Student: The target is a reverse transcriptase Ty1/copia-type domain-containing protein from Pentapetalae, possibly just one domain of it. Its sequence is: MKDLGKLKYFLGLEIARGPEGIYVSQRKYALDIIVEAGLLNAKPCSVPTELNHKLALASALPHTNPQQYRRLIGRHIYLTFTRLELSYNVHILSQFMQNPLEEHWLAGLRVVKYLKGCPGQGIMLRSDCDMKLTAL

The starting design, an 88-residue minibinder, is: MSEEEKKEKREFIIPMRAILDYHKYLAKREKDPKKREEKLKLVEIARKLFEKFYGVKFPEKLTEEAIEILKKGGYEAYEKKYGEPPLQ

Here is the predicted structure of the unmutated complex.
Amino acid sequence: MKDLGKLKYFLGLEIARGPEGIYVSQRKYALDIIVEAGLLNAKPCSVPTELNHKLALASALPHTNPQQYRRLIGRHIYLTFTRLELSYNVHILSQFMQNPLEEHWLAGLRVVKYLKGCPGQGIMLRSDCDMKLTAL
Amino acid sequence: MSEEEKKEKREFIIPMRAILDYHKYLAKREKDPKKREEKLKLVEIARKLFEKFYGVKFPEKLTEEAIEILKKGGYEAYEKKYGEPPLQ
Repeated sequence: MKDLGKLKYFLGLEIARGPEGIYVSQRKYALDIIVEAGLLNAKPCSVPTELNHKLALASALPHTNPQQYRRLIGRHIYLTFTRLELSYNVHILSQFMQNPLEEHWLAGLRVVKYLKGCPGQGIMLRSDCDMKLTAL
Repeated sequence: MSEEEKKEKREFIIPMRAILDYHKYLAKREKDPKKREEKLKLVEIARKLFEKFYGVKFPEKLTEEAIEILKKGGYEAYEKKYGEPPLQ
């Protein structure tokens, strides 16, 4: 055992092998998102979702930089694999990549504030799990 | 997209598929049927977002065996056994 593969094999994935299994996280990637958003000193959120399912109904001040929005949401899509709880929020926000409103941008930033509360969160692929028993 | 970016995308697909399978495994162990259904839905959402954004398709069969190979020998061992990453 053994082979501690280089963490940078997978862009943004940090892989660590141990006797308990493989731990996969995106700590640096999440911190980079927080820094790029200018939120390093902002207060963290404990919930990734605003309960505003009316994002499509938001009043229309267009966000002045749609490419900035698209970049942020794309980075969040990549995070959903180590942070599955983001999937719903990111799905909603992904629907506005073409013509984002300022409300959509702010919602994306709230996801970043959520990341601040747990930037090192990842998933342990345990070596002792019996995946055959769950093949239903 | 550059050739380097295409190579990086292929190198992602295998471990990302293993991660998806592990999320499904964890979801199936959830005893509350409502929570289990919600977790499985989140996995499907994550898969579709990734495929759409990166322009790829995850392979149908990359489960416990792929995870074991990756744990023991990394993706170099995986490529030796399966050839290039399976894209479907």

Where does it sit?

Tutor: Against a largely hydrophobic site, with target Ile77, Tyr78, Phe81, Leu84 and His91 in helices, and Phe10, Ile22 and Ile123 to Arg126 in strands. Every structure and binding outcome we discuss is computed, not measured. Mutations are always in the binder, and each design is compared with the best so far, the incumbent.

Student: Take E8D/L49Y. Glu8 has no steady partner, while Leu49 rests on target Ile77, Val90 and His91. True or false: this would cost the binder some binding.

Tutor: True, the predicted loss is large, and no reliable pose emerges. Tyrosine may be too bulky for the leucine's space, though E8D could contribute.

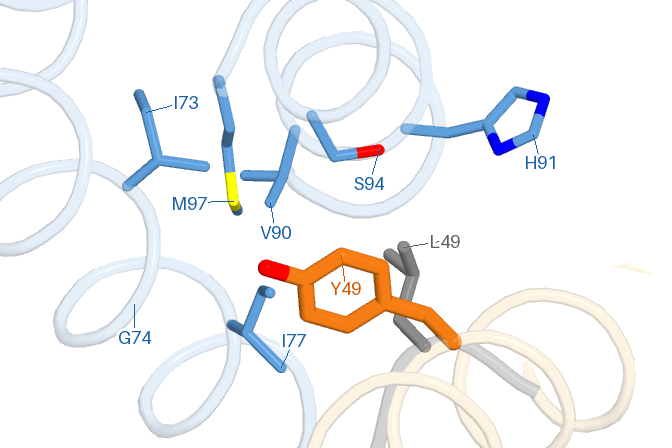
L49Y, laid onto the earlier pose near target Ile77, Val90 and His91, with the old side chain gray, the new one orange and target residues blue. The close-ups each come from a single predicted structure, whose polar contacts are dashed; a bond that most other predictions lack is treated as absent in the text.

Student: Next is A46Y/K72E. Ala46 grazes target Thr80, Phe81, Leu84 and Ser87, and Lys72 brushes Arg17. Explain briefly how this changes binding.

Tutor: It erodes predicted binding and leaves the placement uncertain. Ala46 lies close against the target's helices, so a large ring probably lacks room, but the charge reversal may matter too.

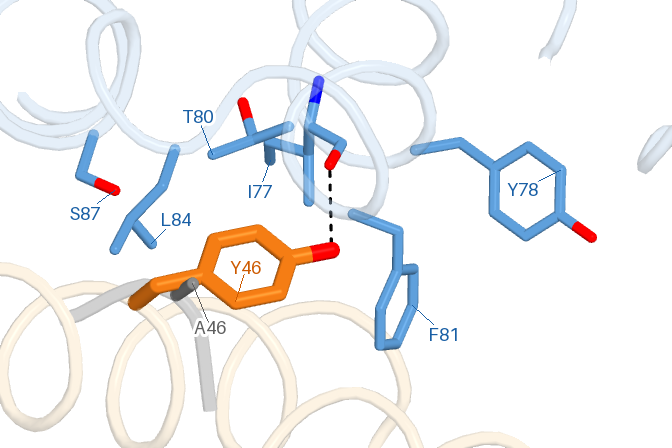
A46Y beside target Thr80, Phe81, Leu84 and Ser87.

Student: Val43 touches target Leu84. Lys71 lies against Ile22, and its backbone hydrogen-bonds to Arg17. Can I order V43I/K71E without worrying about losing binding?

Tutor: Yes, binding is predicted to improve, and this becomes the incumbent. Ile43 keeps Leu84, while Glu71 only skims target Cys129. The binder shifts, and its Tyr75 settles on target Ile22 and Leu125, with a backbone-to-backbone hydrogen bond to Arg126. Binder Tyr22 gives up target Ile123 and Met124. The new anchoring at Tyr75 plausibly outweighs that loss.

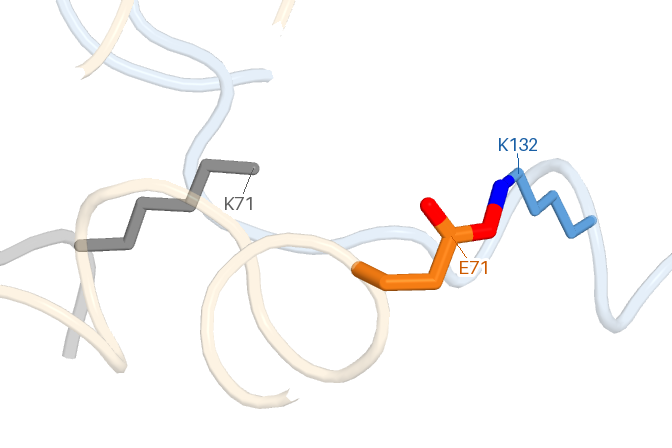
K71E near target Lys132, with the old binder laid onto the new pose.

Student: G73K/Y75E replaces that Tyr75, along with a glycine that grazes target Ser127 to Cys129. True or false: binding suffers.

Tutor: True, predicted binding falls. The pose moves, Lys73 finds no lasting partner, and Glu75 merely brushes target Arg17. A charged side chain is probably a poor substitute for a ring on hydrophobic strand residues.

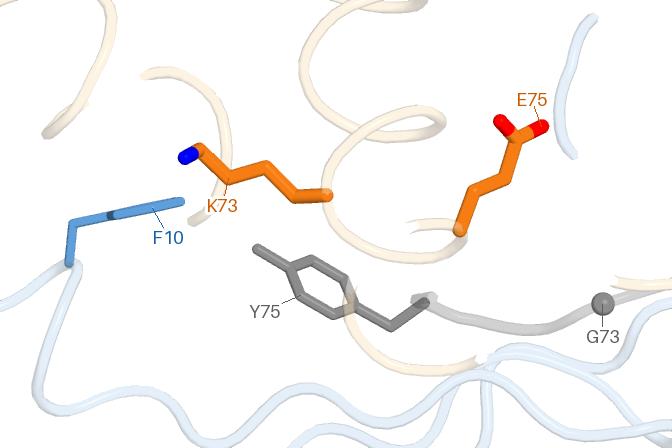
Y75E and G73K with target Phe10, the old binder laid onto the new pose.

Student: Phe53 lies on target Gly74 and Ile77, and Glu71 skims Cys129. What does F53V/E71H do to binding?

Tutor: It sharply weakens predicted binding, with no dependable pose. Target glycine leaves room that a ring can fill and valine may not reach, although E71H is not tested separately.

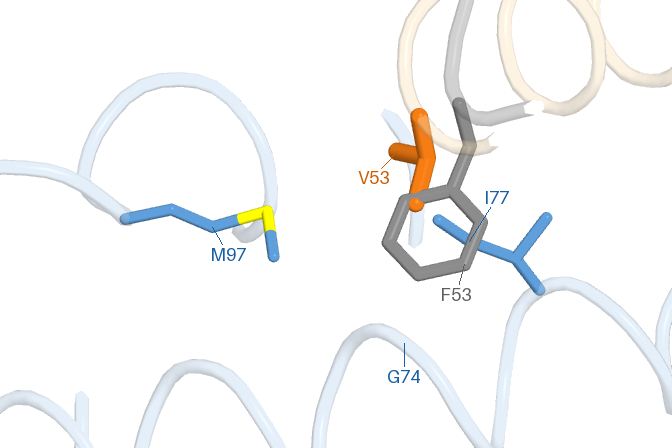
F53V beside target Gly74, Ile77 and Met97.

Student: Ile19 and Ala46 both contact target Phe81. Is I19E/A46I safe to order?

Tutor: No, binding is expected to drop steeply, and the complex has no trustworthy arrangement. Burying a carboxylate against phenylalanine is usually costly, and isoleucine may crowd position 46, as tyrosine may have done.

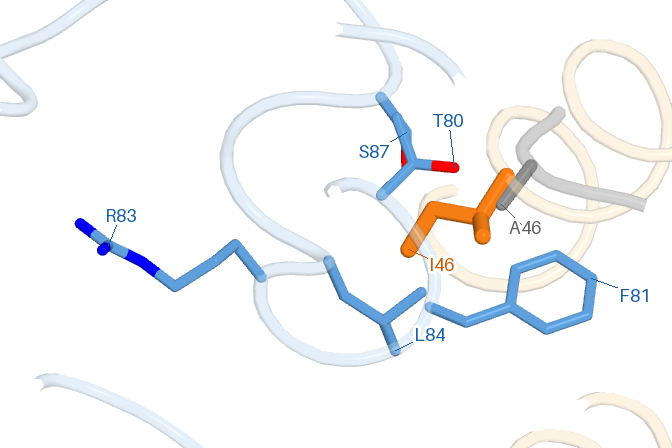
A46I, laid onto the earlier pose beside target Thr80, Phe81, Leu84 and Ser87.

Student: Leu20 also touches target Phe81, and Glu79 brushes Arg17. True or false: L20Q/E79K costs binding.

Tutor: True, some predicted binding is lost. Gln20 still meets Phe81, but Lys79 has no steady contact. The pose shifts, so binder Tyr22 regains target Ile123 and Met124 while binder Tyr75 loses its hold. Repulsion between Lys79 and target Arg17 could be involved, as could the more polar residue at 20.

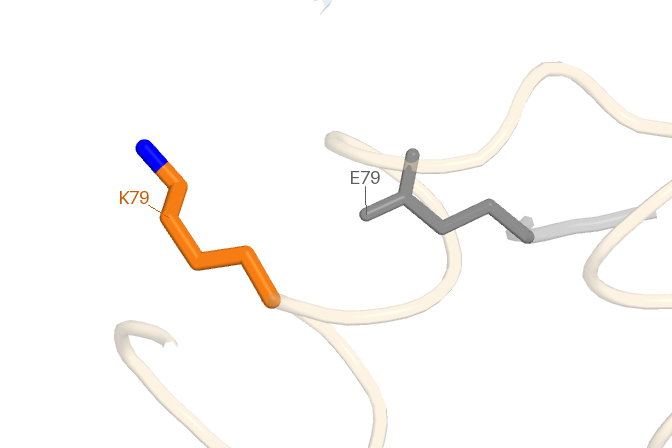
E79K, with the old binder laid onto the new pose and no target residue close enough to draw.

Student: Neither Lys28 nor Tyr82 makes steady contact with the target. How does K28L/Y82F change binding?

Tutor: It boosts predicted binding and becomes the incumbent. The new residues make no steady contact either. Elsewhere, binder Phe53 trades target Gly74 for Ser94, binder Tyr54 reaches target Ile77, and binder Pro15 and Met16 leave target Leu13. The contacts don't readily explain the gain, though better packing within the binder is possible.

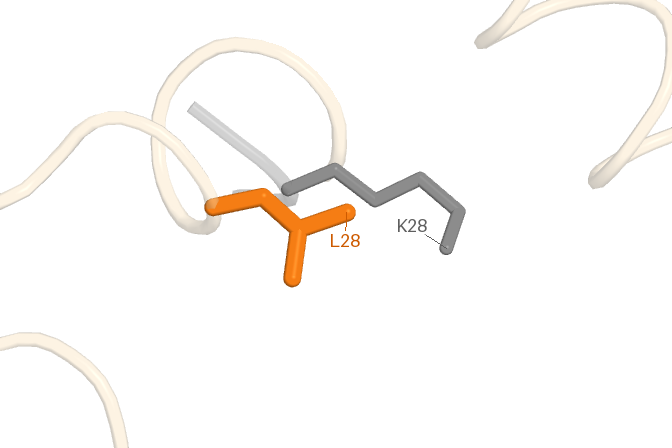
K28L, with no target residue close enough to draw.

Student: In this incumbent, Glu79 forms a salt bridge with target Arg17, and Leu70 grazes Cys129. Can I order L70D/E79P without risking binding?

Tutor: No, a large drop is predicted. Pro79 touches target Ile15, Asp70 has no partner, and the shifted binder loses the hydrogen bond from its Tyr75 to target Arg126. Proline cannot form the salt bridge and may distort the fourth helix, while aspartate may upset the binder's own packing.

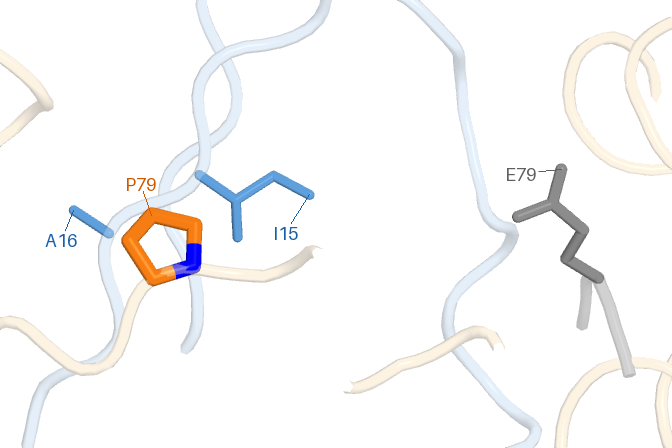
E79P near target Ile15 and Ala16, with the old binder laid onto the new pose.

Student: Tyr75 holds target Ile22, Leu125 and Arg126, and Glu76 lies against Ser127. True or false: Y75Q/E76N gives up binding.

Tutor: True, and by a wide margin in the prediction. The binder moves, Gln75 meets target Arg17 and Ile22 but neither Leu125 nor Arg126, and Asn76 loses touch. These residues seem less able to secure the fourth helix against the target's strand.

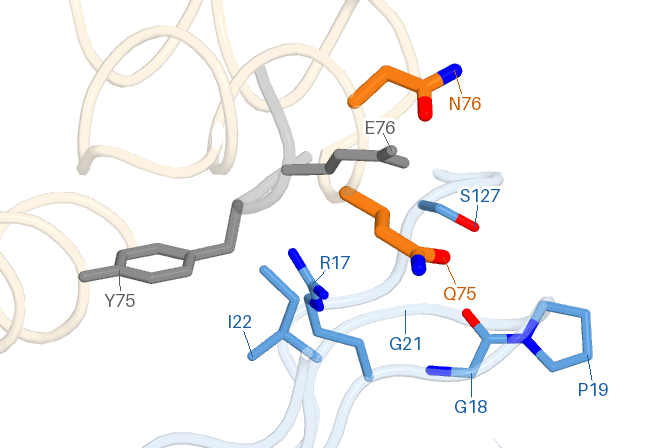
Y75Q and E76N near target Arg17, Ile22 and Ser127, with the old binder laid onto the new pose.

Student: Lys9 has no steady partner, and binder Gly74 skims target Arg126 to Cys129. Explain what K9L/G74K does to binding.

Tutor: It severely erodes predicted binding. Neither new residue engages the target, and in the altered pose binder Tyr75 leaves target Leu125. Glycine may allow a close approach or a loop shape that lysine cannot, though K9L is not ruled out.

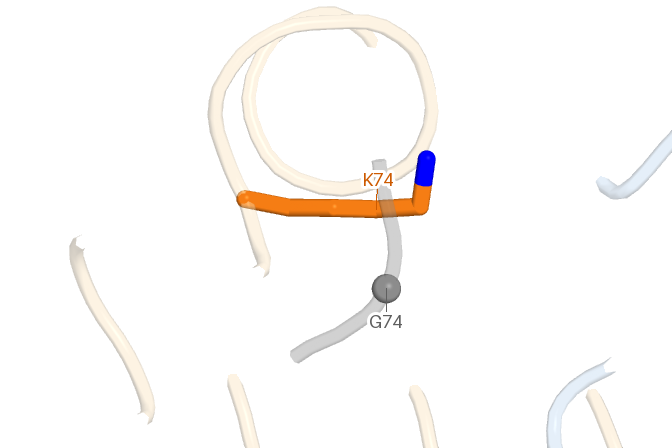
G74K, with the old binder laid onto the new pose and no target residue close enough to draw.

Student: His23 sits against target Leu84 and Ile123, and Tyr75 still holds Ile22, Leu125 and Arg126. Could I order H23N/Y75E and expect to keep binding?

Tutor: No, predicted binding falls a long way. In a shifted pose, Asn23 hydrogen-bonds to the backbone of target Phe81, and Glu75 forms a salt bridge with Arg17. Those polar links apparently cannot repay the lost packing of two rings.

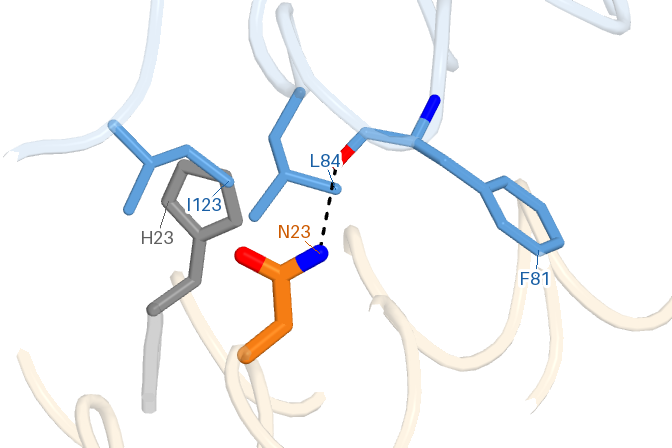
H23N beside target Phe81, Leu84 and Ile123.

Student: Glu11 has no steady contact, while Phe53 covers target Ile77, Ser94 and Met97. True or false: E11F/F53Y costs binding.

Tutor: False, predicted binding stays about the same, so the incumbent stands. Phe11 reaches target Phe10, and Tyr53 lies on Gly74, Ile77 and Met97. Set beside the valine result, this suggests that position 53 suits an aromatic ring.

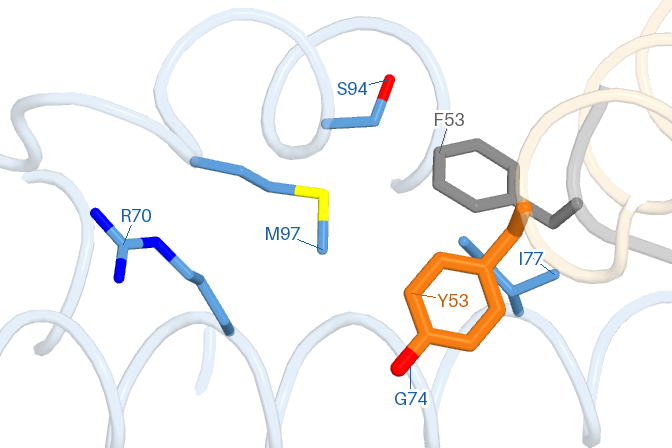
F53Y among target Gly74, Ile77, Ser94 and Met97.

Student: Pro15 now has no lasting target contact, and Ile43 touches target Leu84. How does P15A/I43V affect binding?

Tutor: It strengthens predicted binding, giving a new incumbent. Val43 keeps Leu84, Ala15 grazes target Phe81, and binder Ile19 gains target Val24, although contacts such as binder Leu49 with target Val90 disappear. Removing proline may regularize the first helix. Position 43 is back to valine, so the earlier gain may have owed more to K71E.

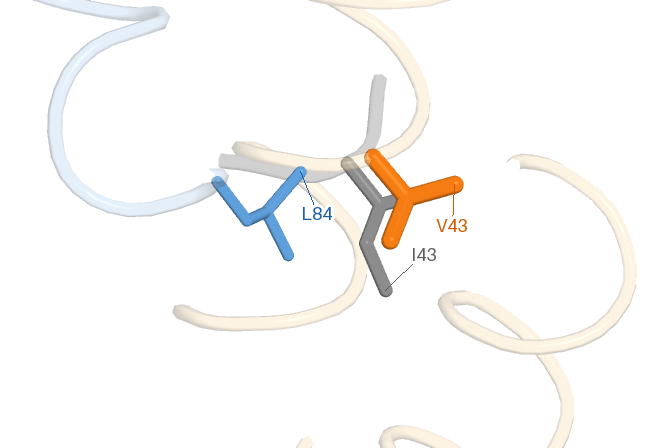
I43V beside target Leu84.

Student: Tyr22 rests on target Ile123 and Leu125 and hydrogen-bonds to the Arg126 backbone. Tyr54 touches target Tyr78. Can I order Y22F/Y54L without losing binding?

Tutor: No, the predictions show a heavy loss. The binder shifts, Phe22 keeps only Leu125, and Leu54 falls out of contact. Phenylalanine lacks the hydroxyl for that hydrogen bond, a likely cost, but the missing ring at 54 may share the blame.

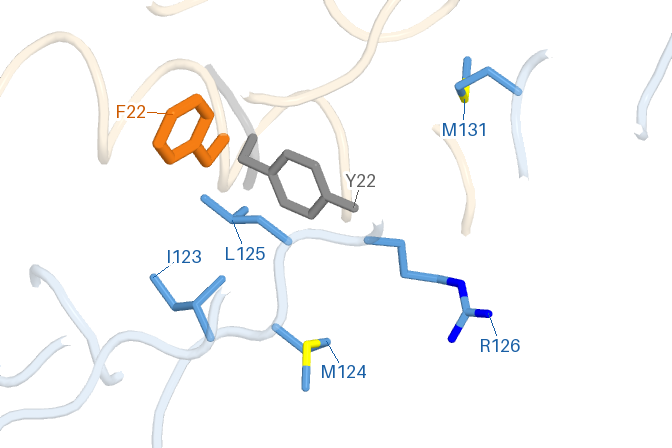
Y22F beside target Ile123, Met124, Leu125 and Arg126.

Student: Lys72 brushes target Cys129, and Tyr75 retains Ile22, Leu125 and Arg126. True or false: K72A/Y75F sacrifices binding.

Tutor: True, modelled binding is far weaker. Neither new residue stays in contact, and binder Glu76 loses its backbone hydrogen bond to target Ser127. A ring alone may not suffice at 75. However, tyrosine's bond to Arg126 uses its backbone, so the contacts don't reveal a role for the hydroxyl, and K72A may contribute.

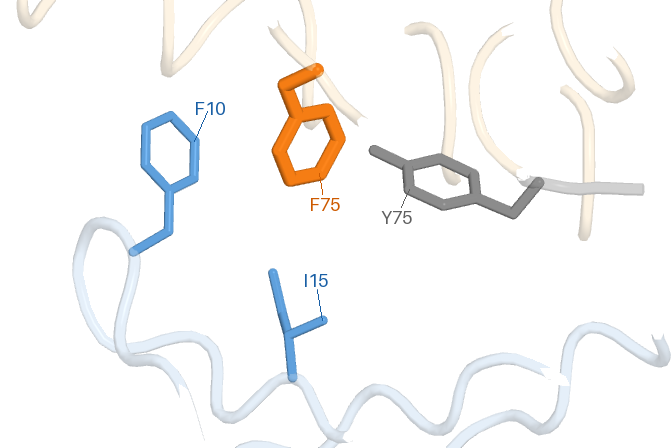
Y75F near target Phe10 and Ile15, with the old binder laid onto the new pose.

Student: Which design is best overall?

Tutor: The one carrying P15A/K28L/K71E/Y82F. It is predicted to bind far better than the start, with a confidently modelled interface. Its sequence is: MSEEEKKEKREFIIAMRAILDYHKYLALREKDPKKREEKLKLVEIARKLFEKFYGVKFPEKLTEEAIEILEKGGYEAYEKKFGEPPLQ

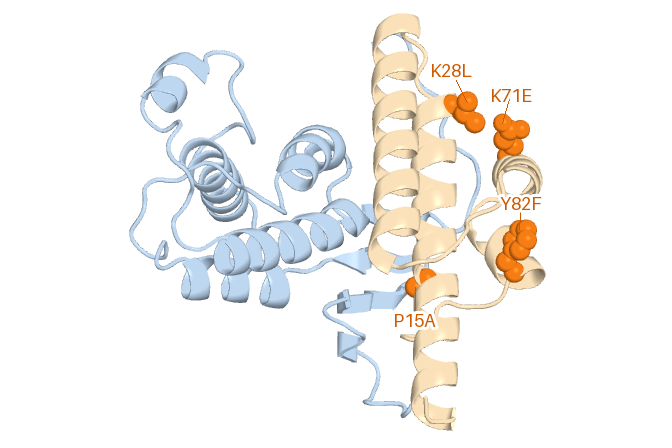
The whole final complex, with the target pale blue, the binder pale orange and side chains that differ from the start as orange spheres.

Student: So what does this target want from a binder?

Tutor: The predictions favor hydrophobic cover for its helices. Binder Met16, Ile19 and Phe50 surround target Phe81, and binder His23 hydrogen-bonds to its backbone. Binder Leu42 and a valine or isoleucine at 43 cover target Leu84, binder Ile45 and Leu49 meet target His91, and an aromatic at 53 lies over target Gly74 and Ile77. Binder Phe12 and Tyr54 meet target Tyr78.

Along the strands, they favor binder tyrosines at 22 and 75, both touching target Leu125 and hydrogen-bonding to the Arg126 backbone. Binder Glu76 pairs with the backbone of target Ser127, and binder Glu79 offers a negative charge to target Arg17.

In the binder, they disfavor added bulk at 46 or 49, charge at 19, a small residue at 53, replacing the glycines at 73 and 74, proline at 15 or 79, and all the tested substitutes for Tyr22 and Tyr75. Since mutations come in pairs, each single-position preference remains an inference.